Scientist: Which surface of the target does the binder cover?

Colleague: A largely hydrophobic patch of helices and strands, bordered by loops and charged side chains, on a thioesterase from Verrucomicrobiota. Every structure and outcome here is a computed prediction, untested by experiment.

Scientist: The target sequence is: MRETALDYFESNRTIFESEMDVRPDDIDMFQHVHASKYQDYVLAARFDQMKRCYGISMEAFMEKGLGWFVRDFSIEYKRSLGLGDRFKVKTWIQDFFRTGVCVHFEIIRKTSDKLCCKGKSHYTMISLTTQRPEPIPEWVLEKYRI

The starting minibinder, 73 residues long, is: GPTLEDLLEEAKKDPEYREFADFLERIAEEKEKGNPEKAEEILKEAPKVMMEKRILGNFLVLFYGAAKRYINQ

Here is the predicted structure of the unmutated complex.
């Protein structure tokens, strides 16, 4: 379920980055990364950036009974990654909603600086107890609107 | 949503999830022994375990909800 975007833009939609390597387990028989692994890269980057860049780890959310639920994921593939590649996952919060955020992302091969894919994903804040959407708390918004 | 038992059965089918399945079994065992506080303590370690094993996405949210419901029944 999508809500109308809220005007929380006192932030500059700061772009954060995480660097990763292609793992052997990510590769199909044609020596390129399975399409399904790109979402895993984005999620891993968000876990890293939540703690390192925004200052709220996934563990901290869960200790307060909150979690982030992926509502959707859309991706446009431009160039494949292969064995031996290093890449960057760039993400930023594009929009805030009462109970969620829209995160945009780009994945860039380090050696060539070429865009491999781009897209967006919506995440809803969920109460772990009720499994229902929760308004994003102010203490989270204070950390997230940058 | 899925029960803890549903998630445990799915986790056991995939070798990459085997260590996590053992983690889930520990929670169930403590609850069955009448130690819900211990089960809760074990559950609080779930995010670290999942990040270490790259078990990402909605499985974490679904699992945590299912485990909380199981502990509280």
């Amino acid at each position: 379920m999508r809500e109308t975007a809220l005007d929380y833009f006192e932030s500059n939609r700061t772009i954060f980055e995480s660097e990763m390597d292609v793992r052997p387990d990510d590769i199909d028989m044609f020596q390129h990364v399975h399409a399904s692994k790109y979402q895993d890269y984005v999620l891993a980057a968000r876990f890293d950036q939540m703690k390192r860049c925004y200052g709220i780890s996934m563990e901290a959310f869960m200790e307060k009974g909150l979690g982030w639920f992926v509502r959707d994921f859309s991706i446009e593939y431009k160039r494949s990654l292969g064995l031996g590649d290093r890449f960057k996952v760039k993400t930023w919060i594009q929009d805030f909603f009462r109970t969620g955020v829209c995160v945009h992302f780009e994945i860039i091969r380090k050696t060539s600086d070429k865009l491999c894919c781009k897209g967006k994903s919506h995440y809803t804040m969920i109460s772990l107890t009720t499994q229902r959407p929760e308004p994003i708390p102010e203490w989270v918004l204070e950390k997230y609107r940058i | 949503g899925p029960t803890l038992e549903d998630l445990l059965e799915e986790a056991k089918k995939d070798p990459e999830y085997r260590e996590f399945a053992d983690f889930l079994e520990r929670i169930a065992e403590e609850k069955e022994k009448g130690n819900p506080e211990k089960a809760e303590e074990i559950l609080k370690e779930a995010p670290k375990v999942m990040m270490e094993k790259r078990i990402l996405g909605n499985f974490l949210v679904l699992f945590y909800g299912a485990a909380k419901r199981y502990i509280n029944q």

In the first round, does p.Lys48Ile/p.Arg69Lys make the binder attach better?

Colleague: No, it is predicted to attach less well. Lys48, in the binder's third helix, only grazes target Glu59, and Arg69, in the fourth, has no stable contact. The variant cannot be placed reliably, which such sparse contacts don't explain. The starting sequence remains the working design.

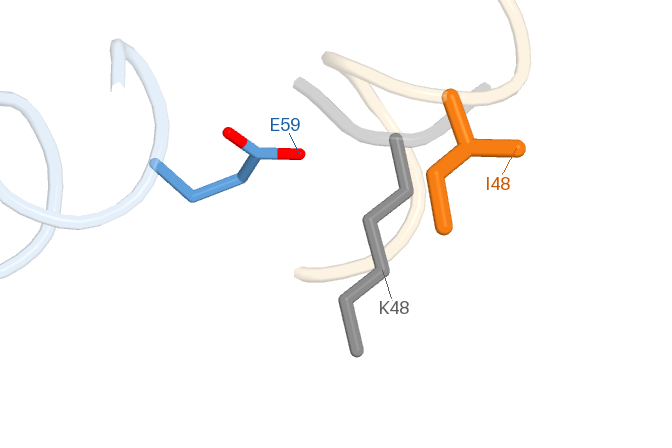
Close-up of p.Lys48Ile with target Glu59, showing the old side chain in gray, the new in orange and the target in blue. Throughout, dashed lines are the polar contacts of just the one model drawn; the text counts only contacts that most of the models share.

Scientist: Does p.Glu16Leu/p.Arg69Glu make it a weaker binder?

Colleague: No, predicted binding is about the same. Glu16, in the binder's second helix, only brushes target Asp25, and neither new side chain makes a lasting contact, which may be why the charge changes matter little. The pair is not kept.

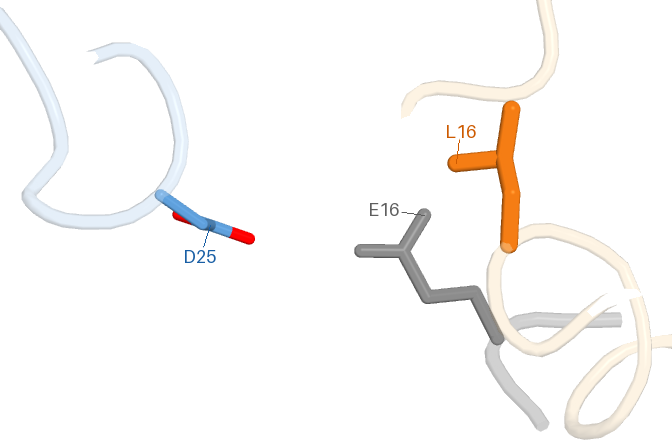
Close-up of p.Glu16Leu with target Asp25.

Scientist: Does p.Leu56Met/p.Asn58Gln reduce affinity?

Colleague: Yes, predicted affinity falls. The binder's loop residue Leu56 rests on target Asp40, Leu43 and Ala44. Its Asn58, in the fourth helix, lies against target Phe69 and Val70 and hydrogen-bonds to the Val70 backbone. The variant has no dependable pose. Longer side chains may overshoot these sites, though either substitution could be responsible.

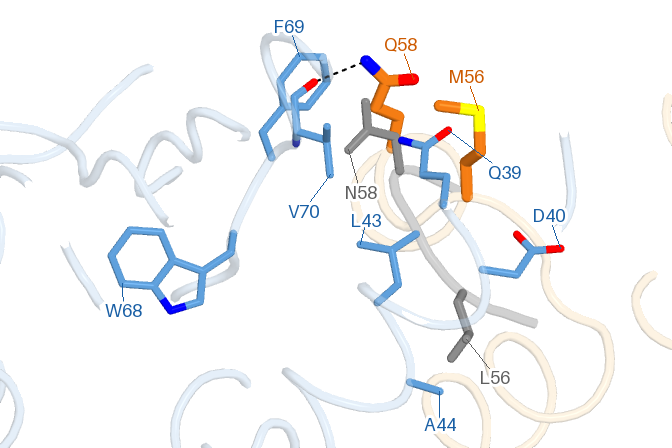
Close-up of p.Leu56Met/p.Asn58Gln with target residues including Leu43, Ala44, Phe69 and Val70.

Scientist: Does the binder attach better after p.Val61Gly/p.Tyr64Phe?

Colleague: No, less well in the prediction. In its fourth helix, Val61 sits on target Phe69, and Tyr64 on target Met62 and Leu128. Glycine removes a hydrophobic side chain and tends to loosen helices, while phenylalanine lacks tyrosine's hydroxyl. Either might explain why no clear pose emerges.

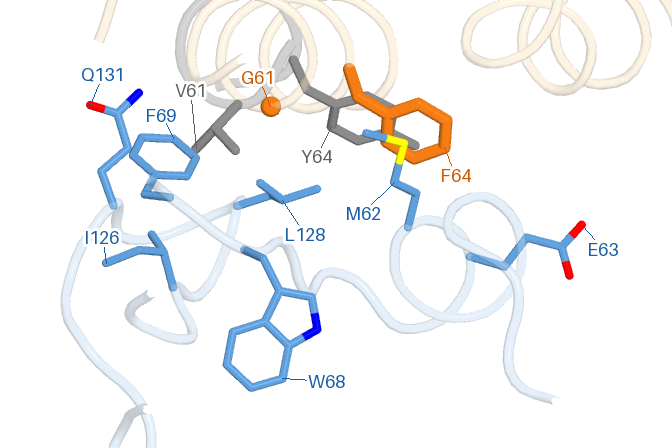
Close-up of p.Val61Gly/p.Tyr64Phe with target residues including Met62, Phe69 and Leu128.

Scientist: Is binding weaker with p.Gly1Ser/p.Leu7Val?

Colleague: No, it is predicted to be stronger, and this becomes the working design. Binder Gly1 has no stable contact, whereas Ser1 brushes the target loop at Thr129, Thr130 and Gln131. Position 7, in the binder's first helix, makes no steady contact either way. A small polar tip may suit that polar loop, but the credit belongs to the pair.

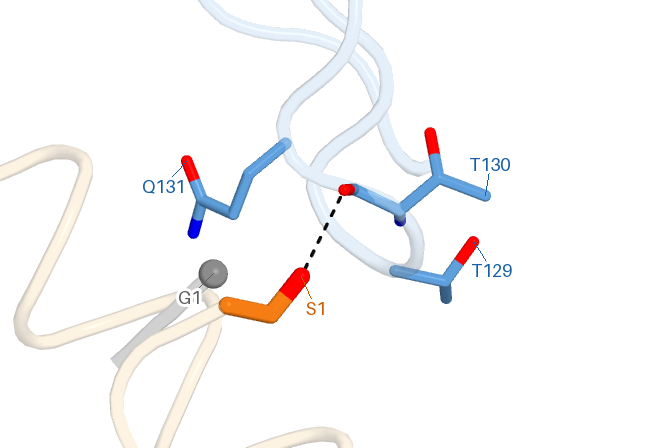
Close-up of p.Gly1Ser with target Thr129, Thr130 and Gln131, the old binder laid onto the new pose.

Scientist: Does p.Leu62Gln/p.Tyr64Trp lower affinity?

Colleague: Yes, computed affinity drops. Leu62, in the binder's fourth helix, now only skims target Phe69 and Gln131, while Tyr64 covers target Met62 and Leu128. The variant's placement is uncertain. Tryptophan may be too bulky there, but its effect can't be separated from glutamine's.

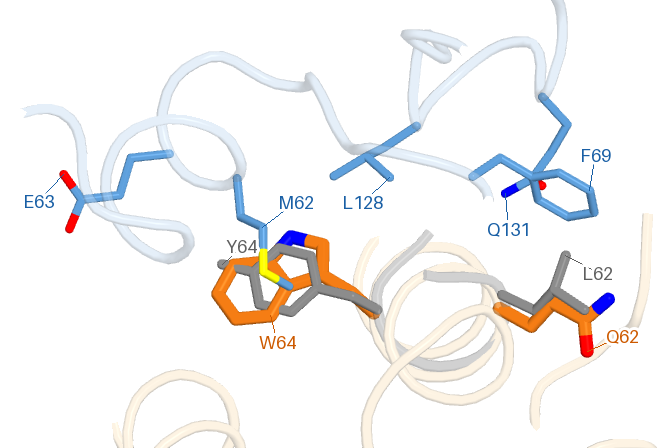
Close-up of p.Leu62Gln/p.Tyr64Trp with target residues including Met62, Phe69, Leu128 and Gln131.

Scientist: Does p.Gly57Ala improve attachment?

Colleague: No, predicted attachment is far worse. Gly57, in the loop before the binder's fourth helix, lightly touches target Leu43, and with alanine no reliable pose remains. Since only a methyl group is added, I infer that space is tight or that the turn needs backbone angles that glycine adopts most easily.

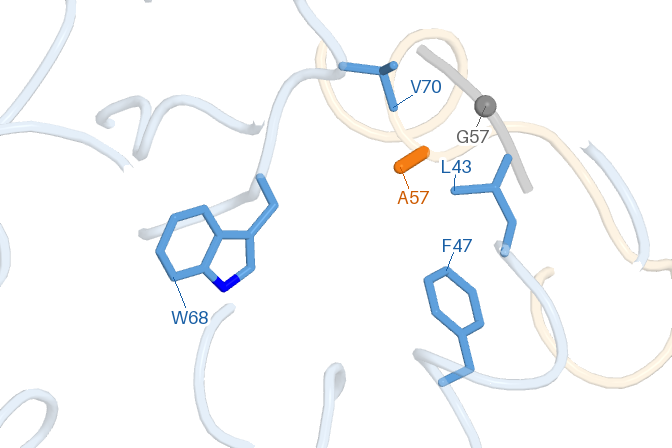
Close-up of p.Gly57Ala with target Leu43, Phe47, Trp68 and Val70.

Scientist: Does p.Arg54Asn/p.Leu60Phe/p.Leu62His weaken binding?

Colleague: Yes, greatly, according to the prediction. The binder's loop residue Arg54 lies against target Arg23, despite their like charges, and Tyr41, and forms a salt bridge with target Asp26. Binder Leu60, in the fourth helix, nestles against target Phe47 and Met62, while Leu62 is marginal. The variant finds no convincing pose, perhaps through losing arginine's reach and charge or crowding in larger rings.

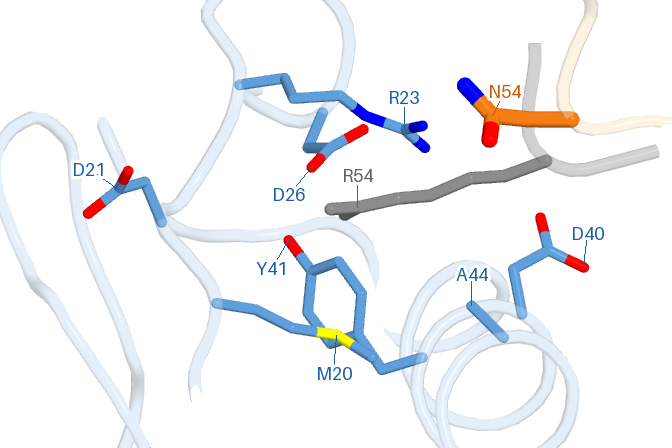
Close-up of p.Arg54Asn with target residues including Arg23, Asp26 and Tyr41.

Scientist: Does p.Glu16Arg reduce affinity?

Colleague: Yes, predicted affinity decreases. Binder Glu16 now just grazes target Lys37, and Arg16 holds no contact. The swap removes an opposite charge near that lysine, but so faint a contact doesn't really explain the result.

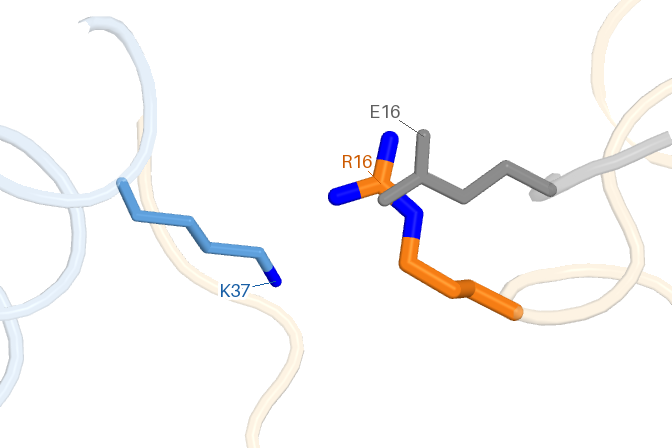
Close-up of p.Glu16Arg with target Lys37.

Scientist: Does the binder attach better with p.Leu56Ile?

Colleague: No, the modelled attachment is poorer. Isoleucine touches the same target residues as leucine: Leu43, Ala44 and Phe47. Binder Val61 gains contacts with target Gly67 and Leu128 and a backbone hydrogen bond to Gln131, but binder Leu60 loses target Phe47. Branching nearer the backbone may shift how the binder sits, and the added contacts don't appear to compensate.

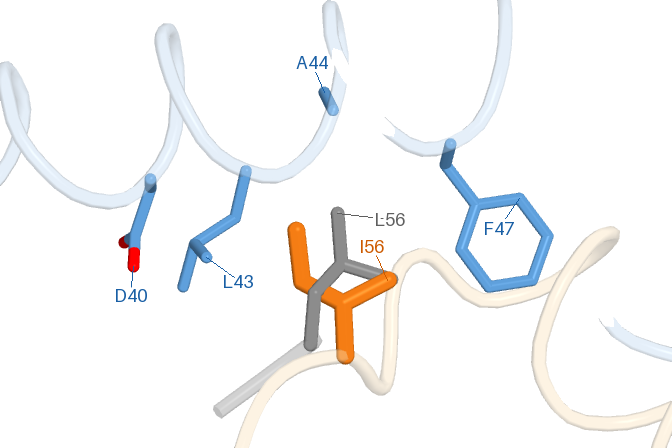
Close-up of p.Leu56Ile with target Asp40, Leu43, Ala44 and Phe47.

Scientist: Is it a weaker binder with p.Glu16Arg/p.Tyr64Phe?

Colleague: Yes, it is predicted to be weaker. Binder Arg16 again finds no partner, and Phe64 keeps target Met62 but loses Leu128. Binder Pro47 also loses target Met62, and binder Val61 loses target Ile126. Tyrosine may seat this region better, but p.Glu16Arg alone already fares worse, so phenylalanine isn't clearly to blame.

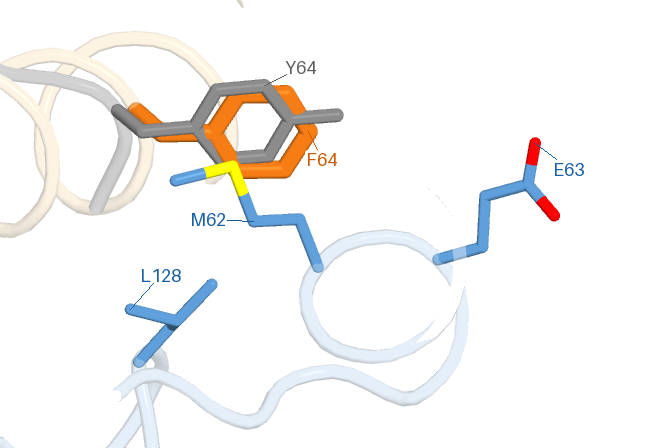
Close-up of p.Tyr64Phe with target Met62, Glu63 and Leu128.

Scientist: Does p.Glu52Gln/p.Arg54Met/p.Arg69Thr cost affinity?

Colleague: Yes, predicted affinity falls sharply, and the pose becomes unreliable. In the working design, third-helix Glu52 has a backbone hydrogen bond with target Arg23, and Arg54 pairs with target Asp26. Binder Arg69 now lies on target Thr129 and hydrogen-bonds to the backbone there and at Leu128. Methionine cannot form a salt bridge and threonine is much shorter, so polar links may be lost on both flanks.

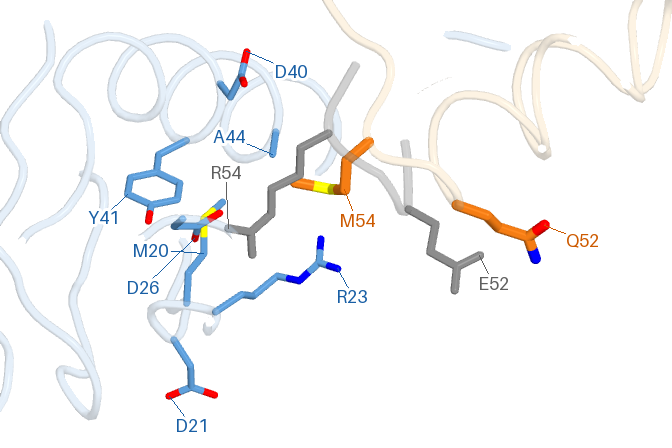
Close-up of p.Glu52Gln/p.Arg54Met with target residues including Arg23, Asp26 and Tyr41.

Scientist: Does p.Lys44Tyr/p.Leu56Met/p.Asn58Asp help it attach?

Colleague: No, it is expected to attach far less well, with no trustworthy pose. Lys44, in the binder's third helix, lightly touches target Glu63, and tyrosine removes that charge match. Methionine reshapes the side chain lying on target Leu43, Ala44 and Phe47. Aspartate lacks the amide hydrogens that Asn58 may offer the target's Val70 backbone. Any of these could contribute.

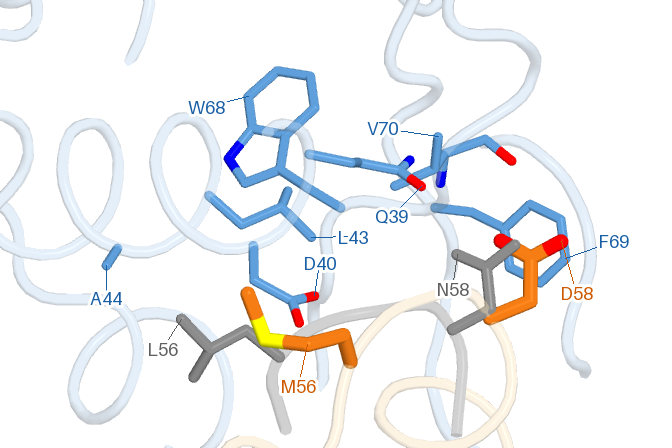
Close-up of p.Leu56Met/p.Asn58Asp with target residues including Leu43, Ala44, Phe69 and Val70, the variant laid onto the earlier design's pose.

Scientist: Does p.Leu62Asn make binding weaker?

Colleague: No, predicted binding is stronger, and this is the new working design. Where leucine only skims target Phe69 and Gln131, asparagine hydrogen-bonds to Gln131. Binder Ser1 and Pro2 also settle against that glutamine, and binder Met51 gains target Met58. A short amide seems to suit this polar edge. Glutamine and histidine come only with other substitutions, so their own effects are unknown.

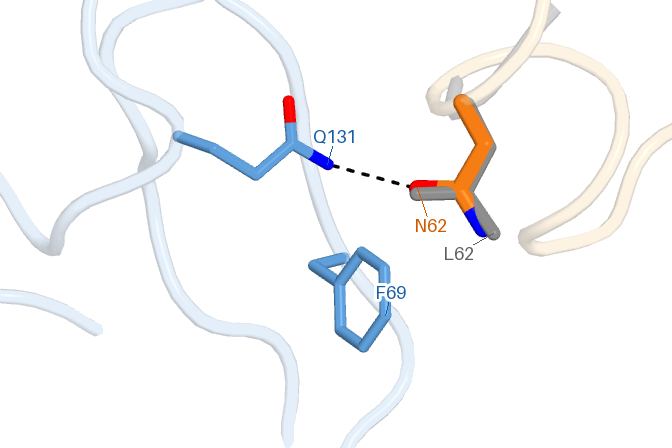
Close-up of p.Leu62Asn with target Phe69 and Gln131.

Scientist: Does p.Arg54Asp/p.Leu56Tyr reduce affinity?

Colleague: Yes, computed affinity is far lower. Binder Asp54 turns a like-charge encounter with target Arg23 into a salt bridge, and Tyr56 still meets target Leu43, Ala44 and Phe47, but binder Met51 loses target Met58. The bulky ring may hold the surfaces apart, or arginine's length may matter more than its charge. An attractive charge pair doesn't guarantee a better design.

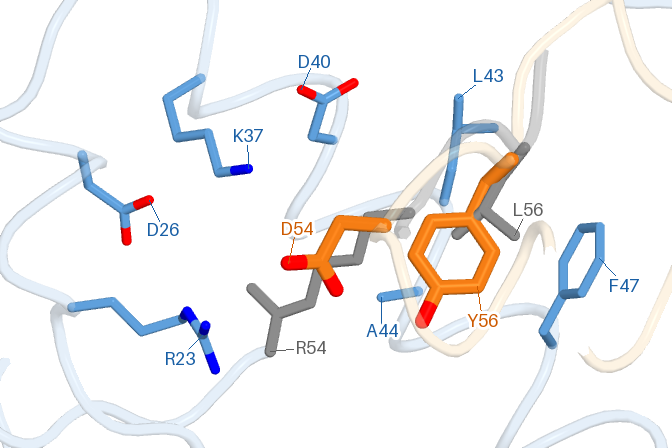
Close-up of p.Arg54Asp/p.Leu56Tyr with target residues including Arg23, Leu43, Ala44 and Phe47.

Scientist: Does it attach better after p.Glu40Met/p.Lys68Leu?

Colleague: Yes, it is predicted to attach better, and the working design takes both. Position 40, in the binder's third helix, has no stable contact before or after. In the fourth helix, Lys68 has none either, while Leu68 brushes target Gly65 and Leu128. Leucine may extend the hydrophobic contact, though its touch is light and its effect isn't isolated.

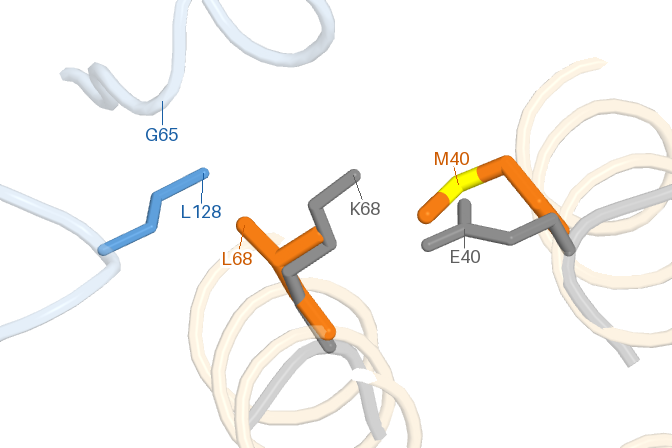
Close-up of p.Glu40Met/p.Lys68Leu with target Gly65 and Leu128.

Scientist: Does p.Asp14Asn/p.Glu16Arg/p.Pro47Ala weaken binding?

Colleague: No, modelled binding strengthens, and all three are kept. The binder's loop position 14 makes no steady contact either way, but Arg16 forms a salt bridge with target Asp40, where Glu16 has no partner. In the third helix, Ala47 touches target Met62 more lightly than proline does. Binder Met51 gains that methionine and Lys44 pairs with target Glu63, although Leu60 loses target Phe47. Removing proline may let the helix settle differently. Since p.Glu16Arg fares worse earlier, its value seems to depend on the surrounding sequence.

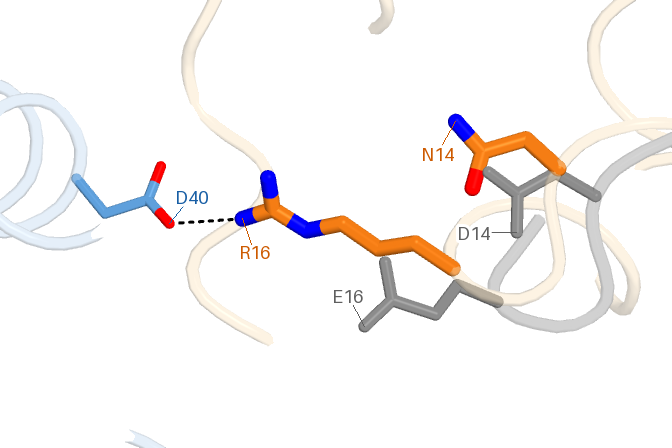
Close-up of p.Asp14Asn/p.Glu16Arg with target Asp40.

Scientist: Which design comes out best overall?

Colleague: That last one, carrying p.Gly1Ser/p.Leu7Val/p.Asp14Asn/p.Glu16Arg/p.Glu40Met/p.Pro47Ala/p.Leu62Asn/p.Lys68Leu. It is predicted to bind far better than the start, with a confidently modelled interface.

Its sequence is: SPTLEDVLEEAKKNPRYREFADFLERIAEEKEKGNPEKAMEILKEAAKVMMEKRILGNFLVNFYGAALRYINQ

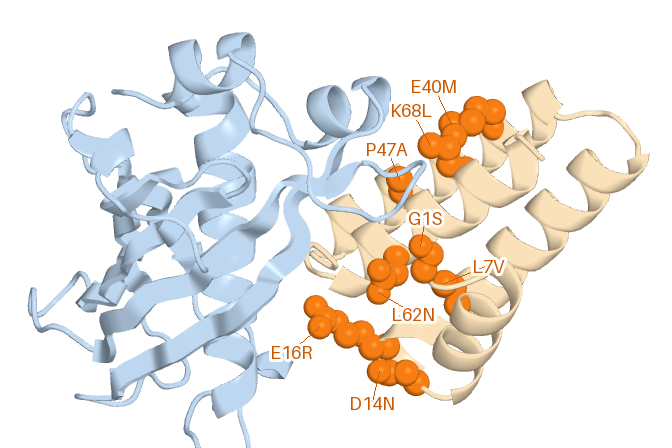
The whole final complex, with the target pale blue, the binder pale orange and side chains that differ from the start as orange spheres.

Scientist: What does this target want from a binder?

Colleague: The predictions favor a closely fitted hydrophobic center. Binder Met51 covers target Phe47, Met58, Glu59 and Met62, and binder Leu56 covers target Leu43, Ala44 and Phe47. Along the fourth helix, Leu60, Val61, Tyr64 and Leu68 together meet target Met62, Phe69, Ile126 and Leu128, while Asn58 bonds to the target's Val70 backbone.

Around that center, they favor polar partners: binder Ser1, Asn62 and Arg69 for the target loop from Leu128 to Gln131, binder Arg16 for target Asp40, and binder Lys44 for target Glu63, although several of these contacts appear only after grouped substitutions.

The clearest things to avoid are alanine for binder Gly57 and isoleucine for Leu56. Every variant that replaces binder Arg54, Asn58, Leu60, Val61 or Tyr64 also fares worse, though always alongside other substitutions. The predictions favor preserving that center and refining its edges.